The target is a PqqD family chaperone from lasso peptide biosynthesis in Streptomyces: MTPLMAEQVSVVETEYGMVLLDERTGEYWQLTPSASTIVARLRDGGGVEEAVVALTRAFDVNEETARRDTLALVERLVQLQVMTR

The starting binder is a 120-residue nanobody: EVQLVESGGGLVQPGGSLTLSCAASGSTSSINIMAWYRQAPGKKRELVAGINREGSPLYMDSVKGRFTISRDNAKNSVYLQMNSLRAEDTAVYYCAAGVWERWFVAYQYWGQGTLVTVSS

This is the structural model for those sequences.
């Protein structure tokens, strides 16, 4: 199961991270640096494991924690209708 | 328990400049990010610029190079210097303050807005 960005959501890359815009509601989410790293890998067609690797390279976090955080973020974004499964 | 008060809006000609100010009061120690949003008539509210506690700015592409956001933590204030104003910059500008949650900035506090009109 590979999560996908919802059709109405735009991604804006910025100097300090990512902003997600729901074009239907006008809602914005300014992502933390770690969330931006995860979303960037998933958006580019990568899987959870690519996001895990990116987190461990960019932050002081082990692989188990990075995997839990990646999966938790995906679940949260699906709940917000920012991603679909 | 945070109040935000914007000031500095007004009428200006195209190509002109304005400085918006936003003063925060109350329980301000929890604020991590301050931002400016704007809402033009008939349009949805949109992010313009933000700035974190360390002073690192974030700009949307529509204003990059023309607007400068800055922050004075001692005064609990944020400023938006708007240069080279265009008619499409006409909007009510809102100051917002938020905290980092686990994954997102949560903008919990909003000002009442200050109107900027760019017209000949």
């Amino acid at each position: 199961m590979t999560p996908l960005m919802a059709e109405q959501v735009s991604v804006v890359e910025t100097e300090y991270g990512m902003v997600l815009l729901d074009e239907r509601t006008g809602e914005y989410w300014q992502l933390t640096p770690s969330a931006s790293t995860i979303v960037a890998r998933l958006r580019d067609g990568g899987g959870v494991e690519e996001a895990v690797v990116a987190l461990t390279r960019a932050f002081d976090v082990n692989e188990e924690t990075a995997r839990r955080d990646t999966l938790a973020l995906v679940e949260r974004l699906v709940q917000l209708q920012v991603m679909t499964r | 328990e945070v109040q935000l008060v914007e000031s500095g809006g007004g009428l200006v000609q195209p190509g002109g400049s304005l400085t918006l100010s936003c003063a925060a009061s109350g329980s301000t120690s929890s604020i991590n990010i301050m931002a400016w949003y704007r809402q033009a008539p008939g349009k949805k509210r949109e992010l313009v610029a933000g700035i974190n506690r360390e002073g690192s700015p974030l700009y949307m592409d529509s204003v990059k190079g023309r607007f400068t956001i800055s922050r004075d933590n001692a005064k609990n204030s944020v400023y938006l210097q708007m240069n080279s104003l265009r008619a499409e910059d006409t909007a009510v500008y809102y100051c917002a303050a938020g905290v980092w949650e686990r994954w997102f900035v949560a903008y919990q506090y909003w000002g009442q807005g200050t109107l900027v009109t760019v017209s000949s």

The site combines a strand, carrying target Y28 to L31, with nearby loops and a helical surface that includes target A35, D69, L73, R76 and L80. Numbering runs sequentially along each chain, with no antibody scheme. Every structure and every effect on binding here comes from computation, not experiment.

At the start, the binder's CDR3 makes backbone hydrogen bonds to target Q30 and T32, while its R102, W103 and F104 reach the helices. CDR2 meets target T14 and Y16, and framework residues Y37 and L47 rest on target Y28. Each step mutates the incumbent, the best design so far.

The first step changes the binder by W103→G, and what follows is weaker predicted binding. This CDR3 tryptophan lies against target A35, D69, L73 and R76, with its backbone hydrogen-bonded to target T32. Glycine has no side chain to cover that surface and may also loosen the loop, though the variant cannot be placed reliably enough to check.

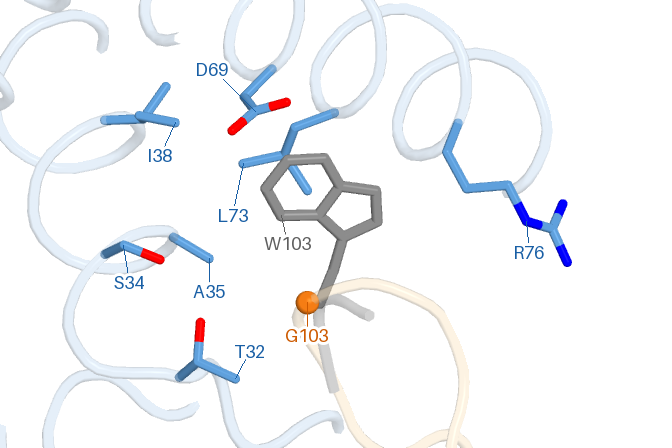
W103→G, with the old side chain in gray, the new residue in orange and target residues, including T32, A35 and L73, in blue. Throughout, dashed lines are the polar contacts of just the one model drawn; the description keeps to bonds found in a majority of the models.

Next comes W103→L, probably a worse binder than the incumbent. Its position on the target is uncertain too. Leucine is hydrophobic but smaller than tryptophan and not flat, which suggests that greasiness alone is not enough here.

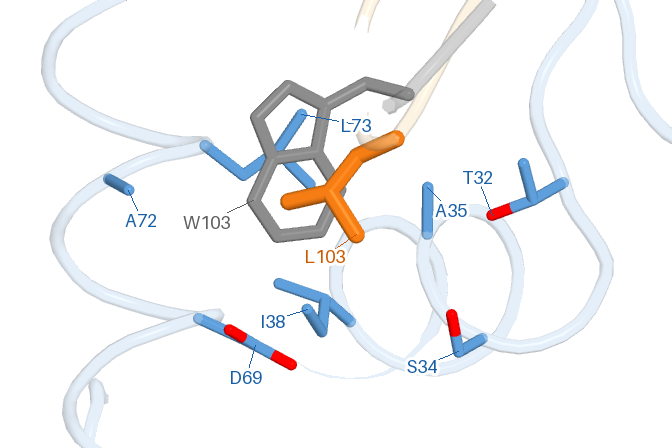
W103→L beside target A35, D69, A72 and L73.

Carrying I33→N in CDR1, the binder is predicted to bind more readily. Isoleucine only grazes target Q30, whereas asparagine hydrogen-bonds to it, plausibly a better match for a polar amide. Binder N52 also gains contact with target Y16, and binder L58 with target Y28. This becomes the incumbent.

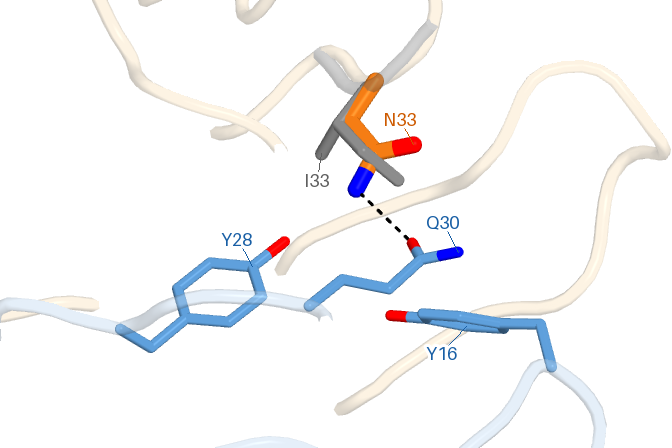
I33→N near target Y16, Y28 and Q30, with the old binder laid onto the new pose.

With W103→S, modelled affinity falls. No dependable structure emerges, but a small polar serine is unlikely to replace the ring's contacts with target A35, D69 and L73. Tryptophan stays.

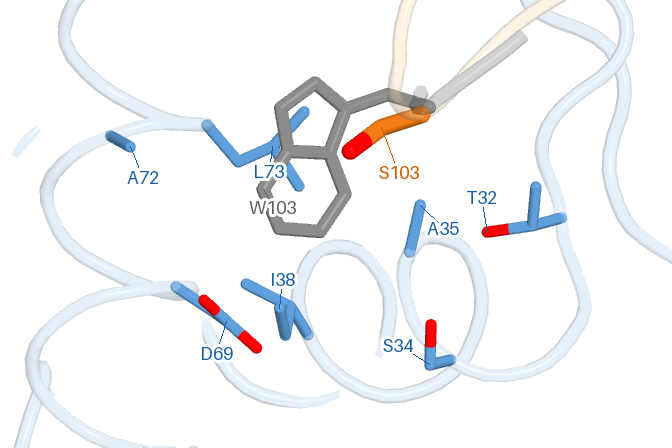
W103→S among target T32, A35, D69 and L73.

The Y107→L mutation in CDR3 boosts predicted affinity and is kept. Tyrosine both touches and hydrogen-bonds to target Y28, while leucine retains only the packing. Around it, binder A35 now meets target Y28 and binder Y37 meets target G26, although binder L58 loses Y28. A better local fit may outweigh the lost hydrogen bond.

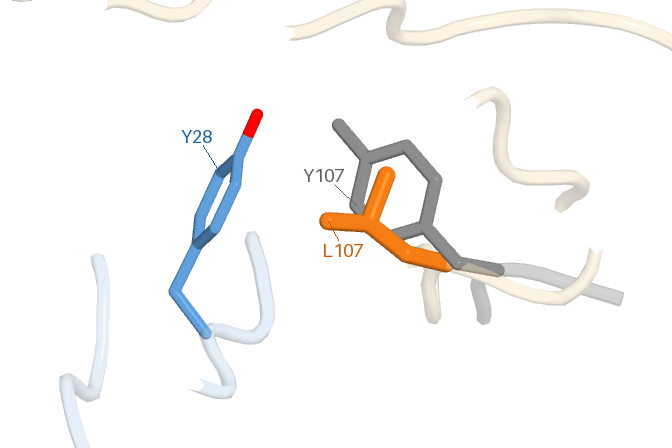
Y107→L next to target Y28.

Changing the binder by S56→V in CDR2 has no net effect on computed binding. Serine already lies against target Y16, and valine reaches target E15 as well. An extra contact need not be a gain, and the incumbent stands.

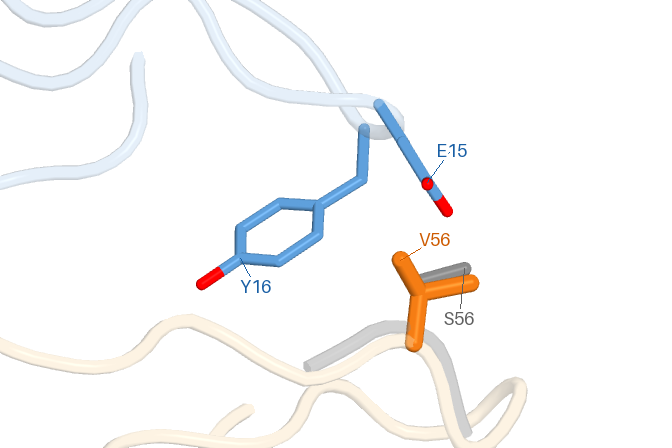
S56→V beside target E15 and Y16.

Also in CDR2, G50→S is probably a neutral change. Glycine hardly reaches target Y16 and Y28. Serine settles against Y28, and binder N33 gains a hydrogen bond to that tyrosine, but binder A35 and L47 lose contact with it. The gains and losses may cancel, and glycine stays.

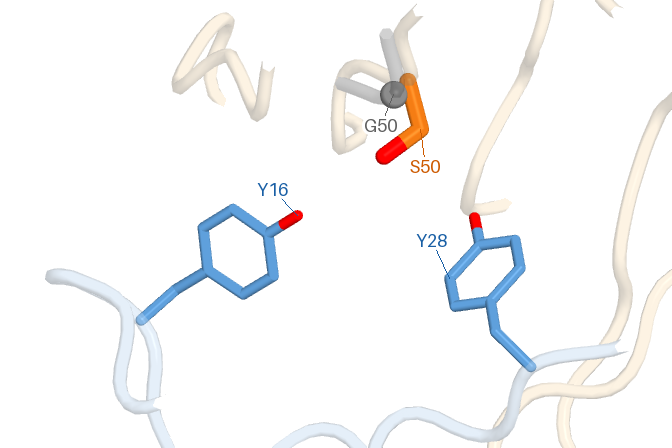
G50→S with target Y16 and Y28.

Given F104→A + L107→K, the binder is expected to bind far less readily. In the incumbent, F104 nestles against target W29, L31, R76 and L80, a largely hydrophobic patch, and L107 touches target Y28. The variant has no trustworthy placement. Removing the ring, adding a charge or both could be responsible, and neither mutation is kept.

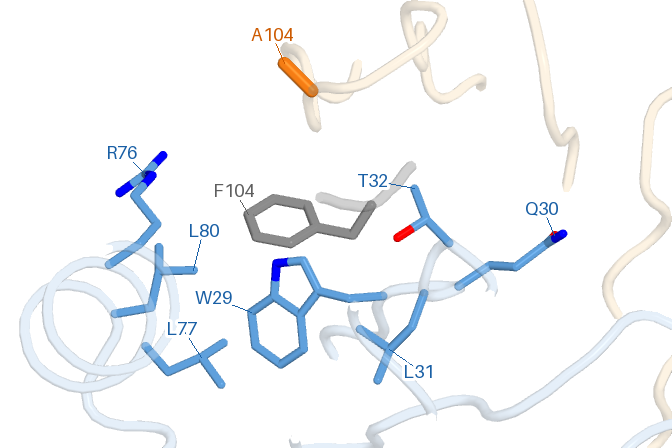
F104→A near target W29, L31, R76 and L80, with the variant laid onto the earlier design's pose.

With R102→N, predicted affinity drops. Arginine forms a salt bridge with target D69, whereas the shorter, uncharged asparagine merely brushes target T32. The lost charge pair is the likely cost, and the incumbent is unchanged.

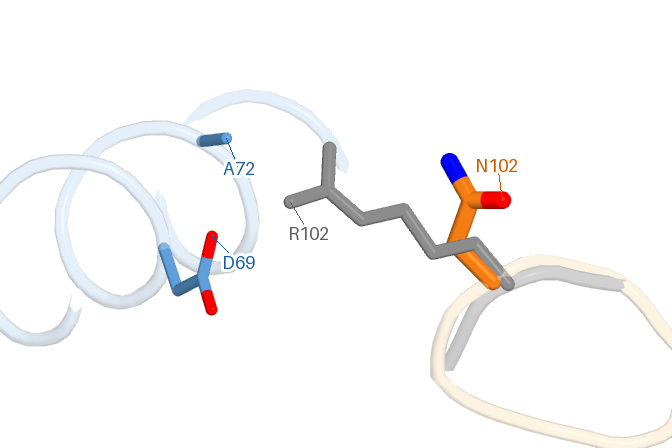
R102→N beside target D69 and A72.

The pair G50→R + L107→D severely compromises modelled affinity and is dropped. It puts a bulky arginine where glycine sits close to target Y16 and Y28, and an acid where leucine touches Y28. Crowding and buried charge are both plausible, but the new contacts are uncertain and the two effects cannot be separated.

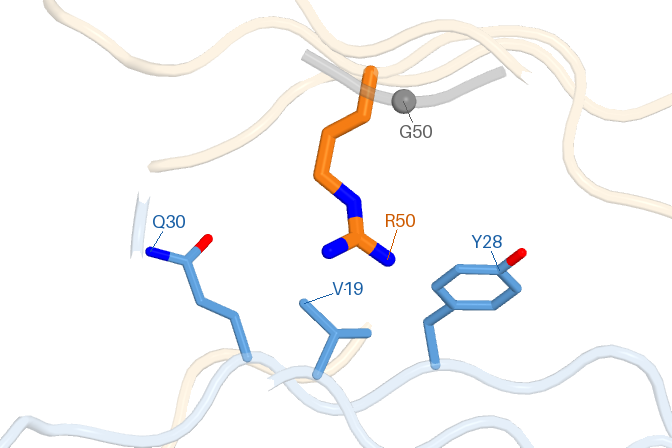
G50→R among target V19, Y28 and Q30.

The binder is next changed by S56→Y, and stronger predicted binding follows. Tyrosine keeps serine's contact with target Y16 and adds target E15. Valine reaches the same residues without benefit, so the partners alone do not explain the gain. A broad aromatic ring may simply fit Y16 better. Y56 joins the incumbent.

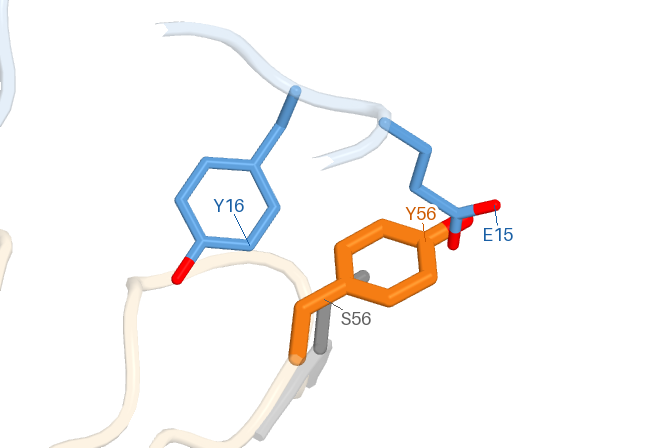
S56→Y next to target E15 and Y16.

Then comes W103→P, probably a much worse binder. Proline removes the ring lying against target A35, D69 and L73. It also constrains the backbone and lacks an amide hydrogen, which could disturb the pairing with target T32, though the modelled arrangement is too uncertain to say.

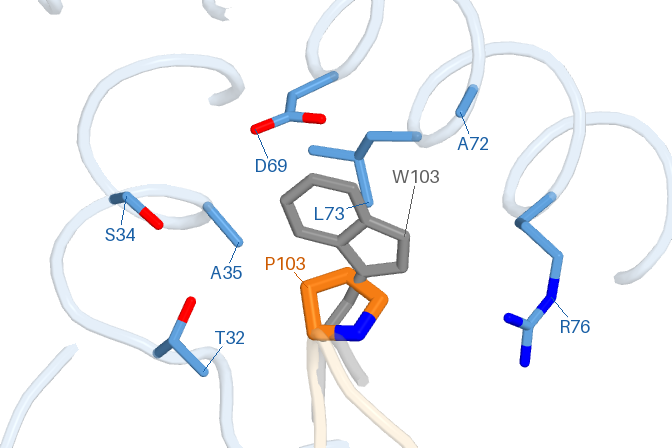
W103→P with target T32, A35, D69 and L73.

Bearing W103→N, the binder is predicted to engage the target far less readily. Asparagine preserves the backbone hydrogen bond to target T32 and still touches L73, but loses target A35 and D69. Binder W100 also loses contact with target Q30 and L31. Backbone pairing appears insufficient without the large side chain, so W103 remains.

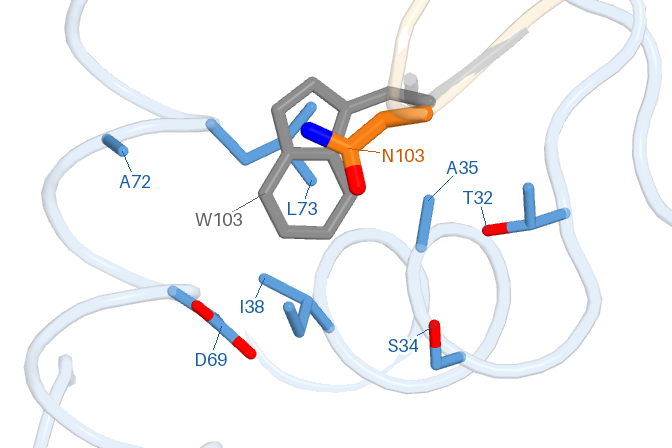
W103→N near target T32, A35, D69 and L73.

With R102→D, computed affinity falls. The salt bridge to target D69 gives way to a glancing contact with target T32. Aspartate shares D69's negative charge, but neutral asparagine also fares worse, so losing the bridge may be explanation enough.

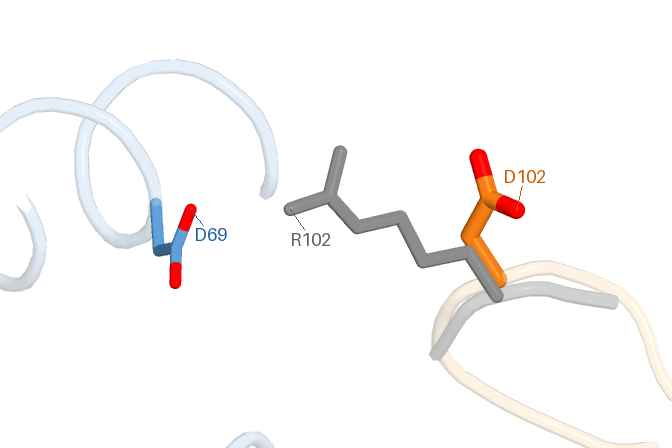
R102→D beside target D69.

Together, the binder mutations A35→N + R102→K boost predicted affinity, and both are carried forward. In CDR1, alanine by now only skims target Y28, while asparagine presses against it and adds a hydrogen bond. Lysine preserves the salt bridge to target D69.

The binder's CDR3 contacts shift as well: W103 trades target D69 for A72 and R76, V105 gains packing against target Q30 as W100 loses it, and L107 leaves target Y28. The new hydrogen bond is a tempting explanation, but neither mutation is tested alone.

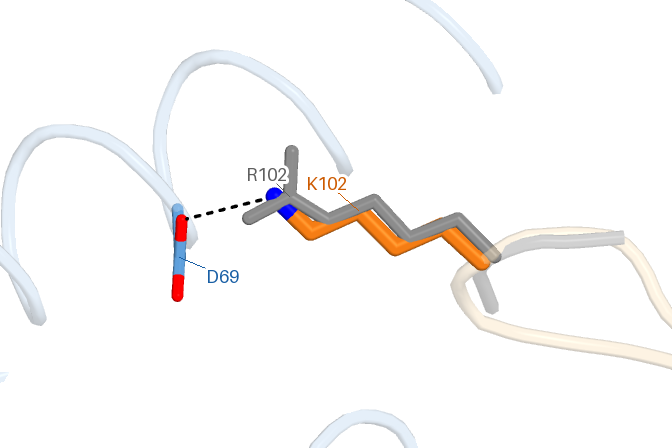
R102→K next to target D69.

Changing the binder by Y56→S brings a large loss in modelled binding, so tyrosine stays. Both residues touch target Y16, and the contacts do not account for the size of the drop. The direction agrees with the earlier gain from tyrosine, suggesting that its larger surface matters.

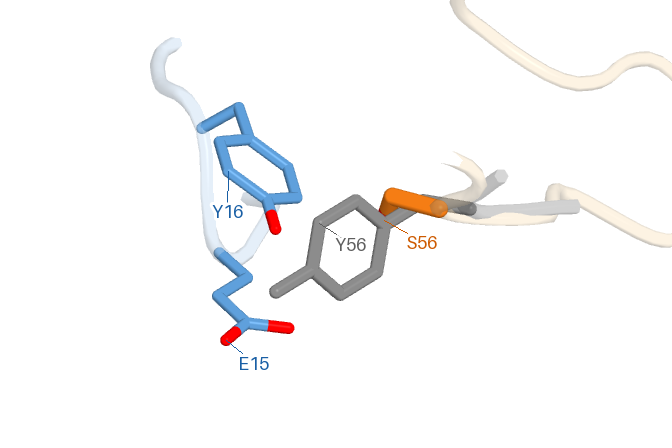
Y56→S with target E15 and Y16.

The CDR2 mutation L58→V probably makes a much worse binder. In the incumbent, leucine is back against target Y28. Valine, one carbon shorter, scarcely reaches target Y28 or Y16, and binder N52 loses a hydrogen bond to target Q30. Reach seems to matter here, and leucine is retained.

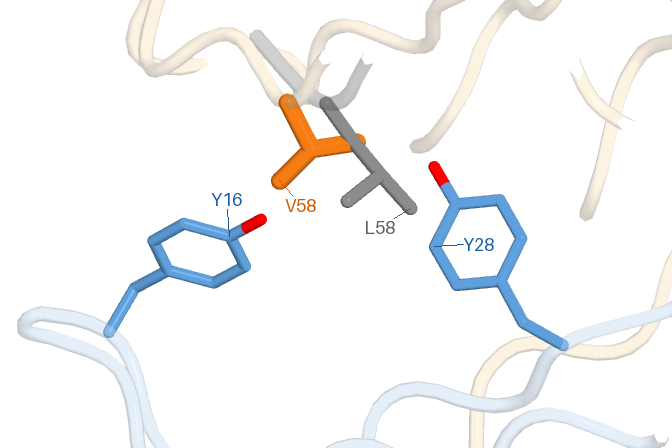
L58→V beside target Y16 and Y28.

The best design overall carries I33→N + A35→N + S56→Y + R102→K + Y107→L and is predicted to bind far better than the start, with a confidently modelled interface: EVQLVESGGGLVQPGGSLTLSCAASGSTSSINNMNWYRQAPGKKRELVAGINREGYPLYMDSVKGRFTISRDNAKNSVYLQMNSLRAEDTAVYYCAAGVWEKWFVALQYWGQGTLVTVSS

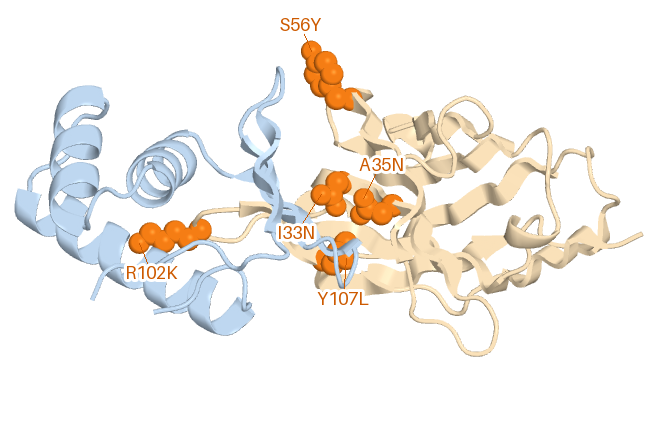
The whole final complex, with the target in pale blue, the binder in pale orange and side chains that differ from the start as orange spheres.

For this target, the predictions favor a CDR3 that pairs its backbone with target Q30 and T32 and lays large aromatic side chains against the helices. Binder W103 is the clearest case, since every replacement tried fares worse. Binder F104 covers the neighboring hydrophobic patch, though its loss is tested only in a pair. Position 102 does best with a positive charge, arginine or lysine, facing target D69. Binder E101 also pairs with target R76 in the final model, but is never varied.

Around target Y16, Y28 and Q30, the predictions favor a binder with tyrosine at 56, leucine at 58 and a hydrogen-bonding asparagine at 33. They also prefer leucine to tyrosine at 107, and support asparagine at 35 in combination with K102. They argue against shrinking binder positions 56, 58 or 103 and against removing the positive charge at 102. More tentatively, because the evidence comes from paired mutations, they disfavor a charge at 107 or a bulky arginine at 50.